User: The target is a desulfoferrodoxin ferrous iron-binding domain-containing protein from Methanosphaera: MVDFDFTNIIQCKNSGNVMELIYPGPTVDVNHVNIVEAKTEGEGEAKHLPVITRVDDGYTVKVGDIEHPMDEDHYIAVIEIIADGQVHKQYLKPGDKPEATFKIPEAENITAREFCTKHGLWQV

The starting binder is an antibody Fv: VH: QVQLVQSGAEVKKPGASVKVSCKAFGYTFNEYAIHWVRQAPGQGLEWVGWILPYNGKTNYAQKFQGRVTMTRDTSISTAYMELSRLRSDDTAVYYCARPEYDDYYFDIWGQGTMVTVSS VL: DIQMTQSPSSVSASVGDRVTIACRASESIDDFLNWYQQRPGKAPQLLIYAANKLQSGVPSRFSGSGSGTDFTLTINSLQPEDFATYYCQQSDSDPTTFGGGTKLEIK

Structure prediction before any mutation:
């Protein structure tokens, strides 16, 4: 039996690459990676905290209550919604609107998160 | 033209309070934090705290916790910093500063407000 | 809190000289390191952000380098207006913190 924790976001200390953990090995190598902690408040919360809105056939997540910029050197790279043991994601590019709509069933417990290329991982 | 304009110099006695204002021009006040940074005569820069005009949330350096209060009035695009129970070592120039968008480096600074605390 | 250590605390130099100022963080701050210039009686002015990116309007004789914990500000061919105090600042985590400053004096 394999227990996967694929909701973790990790970052390589040397390269800065941000990755999703699909399967943890025997030991966590804290010398080479950080587990990225999602922010839920702070100076940047107006532009970074995801705003979840229920729509007819799913959820729309926008980033944030004040619209985040989508510039080449500063943008939201991914929006995710986590519900019922599934991670749904929308990758974004500079110039895209910082929002995503996910066609999923209504769920009682959902988490939305996003990764900003400069300001890291934020969630509600 | 984006700028921050601060209130004038203050002279206070120990134990009093001072309230410094910082009025923003040329940008949407609610979209950026306002930081306060002070500098004692001949000394370096010391961060005091920030306020989010968006919702009024604040974060203070531990050294000032319990003595500083930051507020804002969004209708006039103005942030305030009040420091209470003043001591002589609170004598400093107090700056308000705006970070570049969501980045935490300060590209816009107020002109500074000298607060002198003397007995 | 992340401690920022600048060295040297002061340096004397002549117009035309090349000057290097160091800044060390107590833990990794990636490239979230900024440099400010402050002339006497004036507010600080941003020179460099993200360790090596030159703020608009700043002369190209200024440059920044480094990542992680060790950073350098270099001024090539000093001009009279460059005699000022220089501060580094980490913007990686709350609370943001400043180095102690480096005073650049005319020889």

Where do they meet?

Reply: The site includes an acidic stretch from Glu41 to Glu45, neighboring Lys47, and residues around Ile66, His74 and His119. Binder residues carry H: or L: for the heavy or light chain, target residues have no prefix, and numbering is sequential along each chain. All structures and binding effects here are computed, not measured.

User: Rate arginine in place of H:Tyr101 as positive, negative or null for predicted affinity.

Reply: Negative, most likely. This CDR-H3 tyrosine rests against Lys47, Pro69 and His74, and the mutant cannot be placed reliably on the target. Trading an aromatic ring for a positive charge beside Lys47 may be the difficulty.

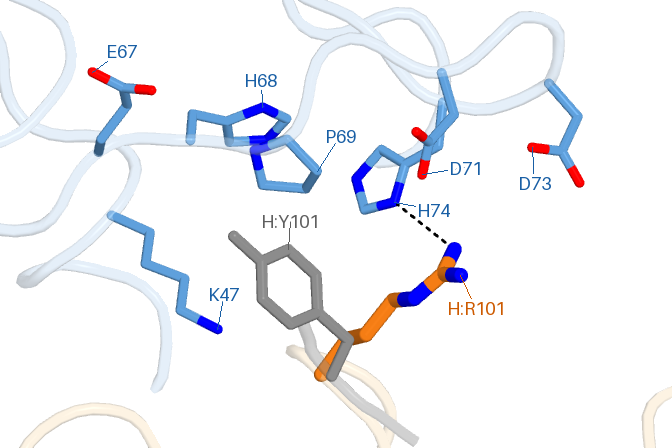
Arginine in place of H:Tyr101, with the old side chain gray, the new one orange, and target residues including Lys47, Pro69 and His74 blue. Each close-up shows one of several predicted models, with close polar atoms joined by dashes; the description keeps to bonds found in a majority of the models.

User: With aspartate in place of H:Asn55, which way does predicted binding move?

Reply: Sharply downward. The CDR-H2 asparagine hydrogen-bonds to Glu45, whereas the mutant has no dependable bound arrangement. Aspartate lacks the amide donor and would probably repel that glutamate.

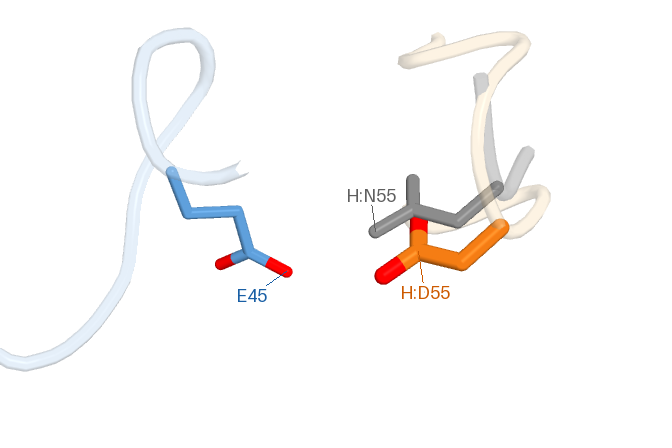
Aspartate in place of H:Asn55, shown with Glu45.

User: Does methionine in place of H:Tyr54 give better predicted affinity than the current lead has?

Reply: No, far poorer. The CDR-H2 tyrosine lies against Ala46, Asp65 and Ile66 and hydrogen-bonds to Asp65. The mutant's placement is uncertain, but methionine has neither the flat ring nor the hydroxyl, and either loss could matter.

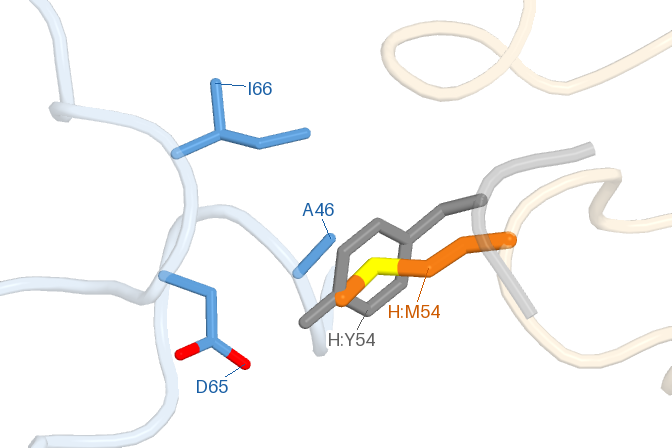
Methionine in place of H:Tyr54, shown with Ala46, Asp65 and Ile66.

User: How does phenylalanine in place of H:Trp50 rate?

Reply: Strongly negative for predicted affinity. The tryptophan, also in CDR-H2, covers Gly42 and Glu43, and no trustworthy complex emerges with phenylalanine. Glycine leaves the target's backbone accessible to a broad ring, and the smaller ring may not span it.

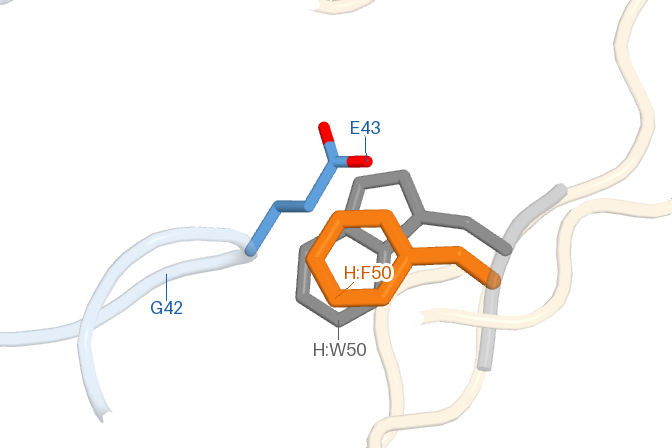
Phenylalanine in place of H:Trp50, shown with Gly42 and Glu43.

User: Which direction does modelled binding take with methionine in place of H:Asp102?

Reply: Neither: it stays about level. The CDR-H3 aspartate forms a salt bridge with Lys47, hydrogen-bonds to His48 and touches His119. Methionine instead nestles against Gly44, Lys47 and His48. Meanwhile H:Tyr104 gains a hydrogen bond to Glu43, and H:Tyr101 leaves Pro69 and His74. Gains and losses may cancel, and the change is not kept.

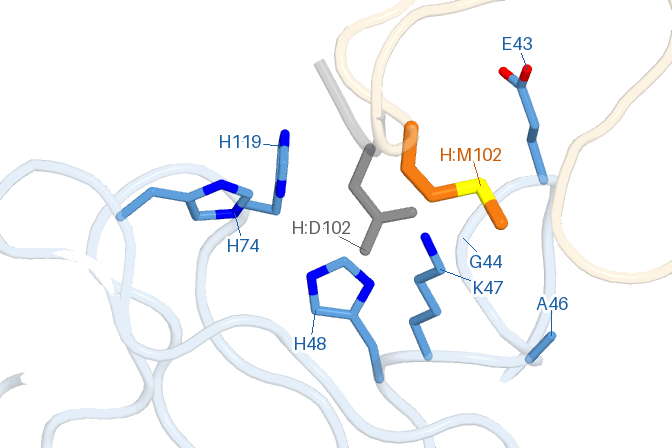
Methionine in place of H:Asp102, with target residues including Gly44, Lys47, His48 and His119.

User: Is affinity expected to improve with lysine in place of H:Leu52?

Reply: No, it is expected to be much poorer. This CDR-H2 leucine sits against Glu43 and Glu45. Lysine might seem a natural partner for them, yet the mutant finds no convincing fit. Perhaps leucine's shape matters more here than an opposite charge. The starting design remains the current lead.

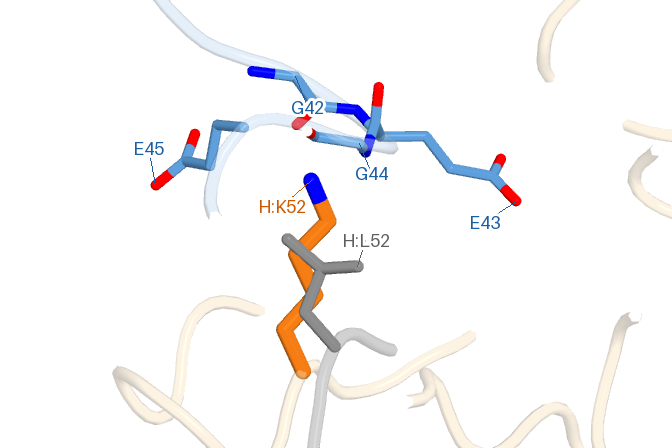
Lysine in place of H:Leu52, shown with Gly42, Glu43, Gly44 and Glu45.

User: Is aspartate in place of L:Ala50 positive, negative or null?

Reply: Positive, by prediction. The CDR-L2 alanine has no lasting contact with the target, while aspartate forms a salt bridge with Lys118. Giving an idle position a charge partner plausibly explains the gain. This mutant becomes the current lead.

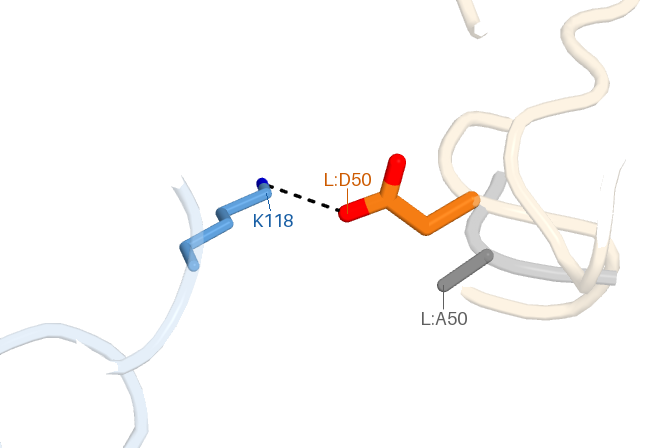
Aspartate in place of L:Ala50, shown with Lys118.

User: With threonine in place of H:Pro99 and aspartate in place of H:Glu100, where does predicted binding go?

Reply: Upward. In CDR-H3, proline only grazes Glu43, whereas threonine hydrogen-bonds to it. The glutamate has no consistent target partner, but the shorter aspartate forms a salt bridge with Lys47.

The surroundings shift too. H:Tyr101 picks up Ala46 and Ile66, while H:Tyr54 and H:Glu31 lose their packing against Ile66, and H:Glu31 loses its backbone hydrogen bond to Lys47. The new polar pairings probably help, though neither change can be credited alone. Both join the current lead.

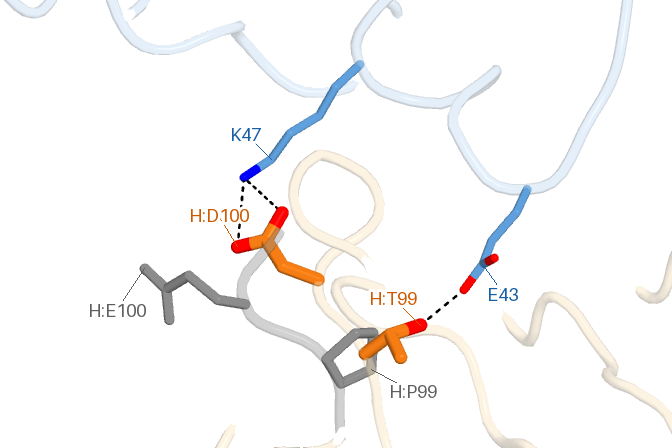
Threonine in place of H:Pro99 and aspartate in place of H:Glu100, shown with Glu43 and Lys47.

User: Does tyrosine in place of H:Asp102 beat that lead?

Reply: No, its computed affinity is poorer. In the current lead, the aspartate lies against Lys47, Pro69 and His74 and hydrogen-bonds to His48, His68, His74 and His119. Tyrosine contacts His68, Pro69 and His74, hydrogen-bonds to Asp71 and His74, and retains a backbone hydrogen bond to His119. It gives up Lys47, and its bulk may suit this histidine cluster poorly.

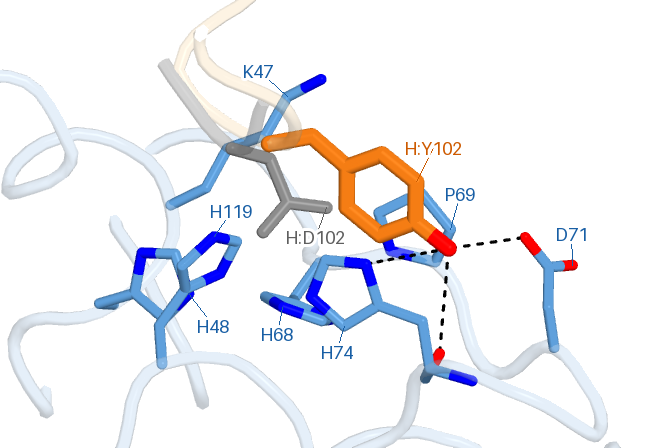
Tyrosine in place of H:Asp102, with target residues including Lys47, His68, Asp71 and His74.

User: And how would you rate alanine in place of H:Asp102?

Reply: Positive for predicted affinity. Alanine keeps the contacts with Lys47 and Pro69 and the backbone hydrogen bond to His119. The side-chain hydrogen bonds to the histidines disappear, as does the contact between H:Ala33 and Glu43, so contacts alone do not explain the gain.

Burying aspartate's charge may cost more than its hydrogen bonds repay. Alanine would avoid that cost without the bulk of tyrosine or of methionine, whose neutral result comes from an earlier lead. Alanine is carried forward.

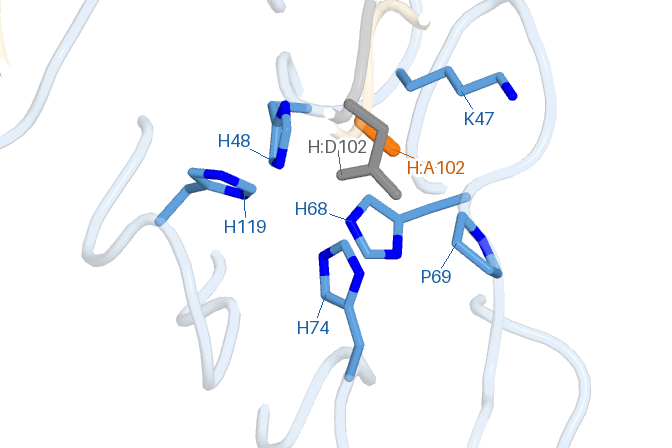
Alanine in place of H:Asp102, with target residues including Lys47, Pro69 and His119.

User: Does asparagine in place of H:Glu31 move predicted binding up or down?

Reply: There is no clear movement. The CDR-H1 glutamate now just brushes Ile66. Asparagine settles against it more fully, and H:Ala102 gains a backbone hydrogen bond to His74, but these additions apparently count for little. The current lead keeps glutamate.

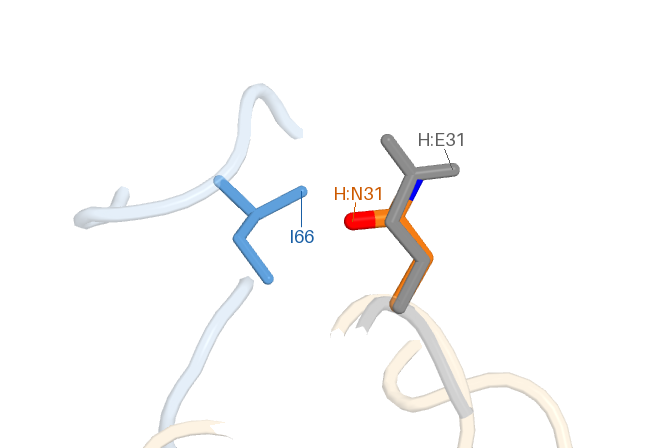
Asparagine in place of H:Glu31, shown with Ile66.

User: Do isoleucine in place of H:Tyr101 and serine in place of H:Asp103 together give better modelled affinity?

Reply: No, far poorer. Isoleucine retains tyrosine's contacts with Ala46 and Lys47 but misses Gly44 and Ile66. Serine gives up the salt bridge with Lys118 and only skims His74 and His119. H:Ala33 regains Glu43, evidently without compensating. The reduced packing, the lost charge pair or both could be responsible.

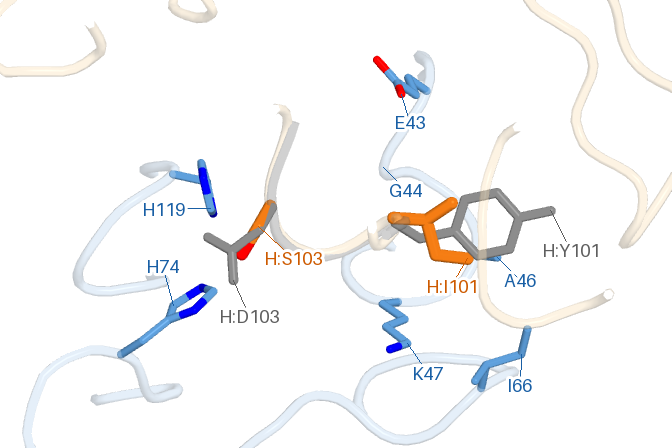
Isoleucine in place of H:Tyr101 and serine in place of H:Asp103, with target residues including Ala46, Lys47, Ile66 and His119.

User: Rate phenylalanine in place of H:Tyr101.

Reply: Negative, according to the prediction. Phenylalanine meets Gly44, Ala46, Lys47 and Ile66 just as tyrosine does, so the contacts offer no explanation. The hydroxyl seems to contribute something, and tyrosine stays.

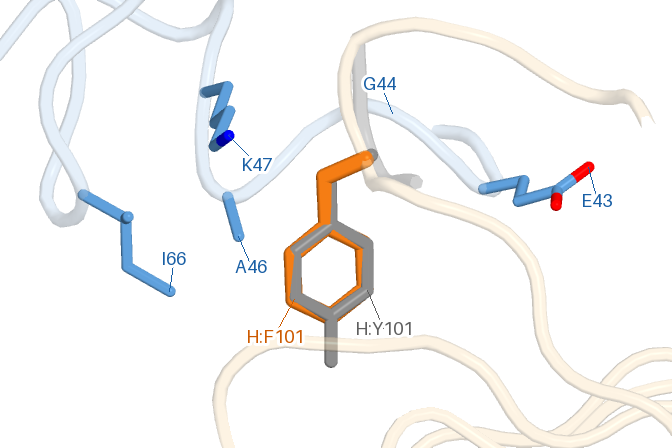
Phenylalanine in place of H:Tyr101, with target residues including Gly44, Ala46, Lys47 and Ile66.

User: For histidine in place of H:Leu52, which way is binding expected to shift?

Reply: Downward. Histidine still touches Glu43 and adds a hydrogen bond to its backbone, but it lacks leucine's contact with Glu45. Although H:Lys57 now leans on Glu45, H:Asn55 loses its hydrogen bond there and H:Tyr101 loses Gly44. Together with the lysine result, this suggests that leucine's nonpolar shape helps seat its neighbors.

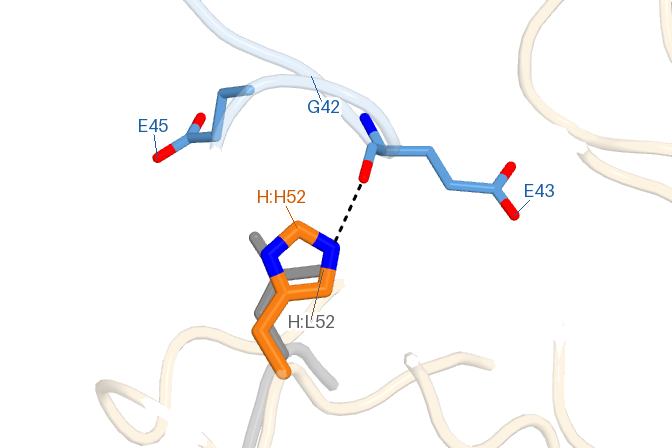
Histidine in place of H:Leu52, shown with Gly42, Glu43 and Glu45.

User: Which design comes out best overall?

Reply: The one with aspartate in place of L:Ala50, threonine in place of H:Pro99, aspartate in place of H:Glu100 and alanine in place of H:Asp102. It is predicted to bind far better than the starting design, and its interface is modelled with confidence.

Its sequence is: VH: QVQLVQSGAEVKKPGASVKVSCKAFGYTFNEYAIHWVRQAPGQGLEWVGWILPYNGKTNYAQKFQGRVTMTRDTSISTAYMELSRLRSDDTAVYYCARTDYADYYFDIWGQGTMVTVSS VL: DIQMTQSPSSVSASVGDRVTIACRASESIDDFLNWYQQRPGKAPQLLIYDANKLQSGVPSRFSGSGSGTDFTLTINSLQPEDFATYYCQQSDSDPTTFGGGTKLEIK

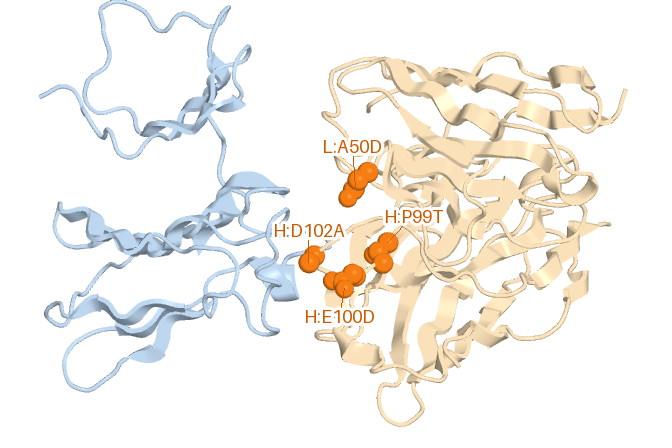
The whole final complex, with the target pale blue, the binder pale orange, and side chains that differ from the start as orange spheres.

User: What does this target want from a binder?

Reply: Along the acidic stretch, the predictions favor close-fitting side chains surrounded by hydrogen-bond donors. H:Trp50 and H:Leu52 supply the fit, H:His35 and H:Thr99 bond to Glu43, H:Asn55 bonds to Glu45, and H:Lys57 pairs with Glu41 and Glu45. Tyrosine is preferred at H:Tyr54, beside Asp65, and at H:Tyr101, over Lys47 and Ile66.

They also favor acids facing the target's lysines, with H:Asp100 at Lys47 and both H:Asp103 and L:Asp50 at Lys118, though only the light-chain aspartate is tested by itself. By the histidine cluster, small, uncharged H:Ala102 fares best.

The predictions argue against replacing those aromatic residues even with similar ones, putting an acid opposite Glu45, swapping H:Leu52 for lysine or histidine, or crowding the histidines with tyrosine. An extra hydrogen bond or an opposite charge appears to help only where the side chain also fits.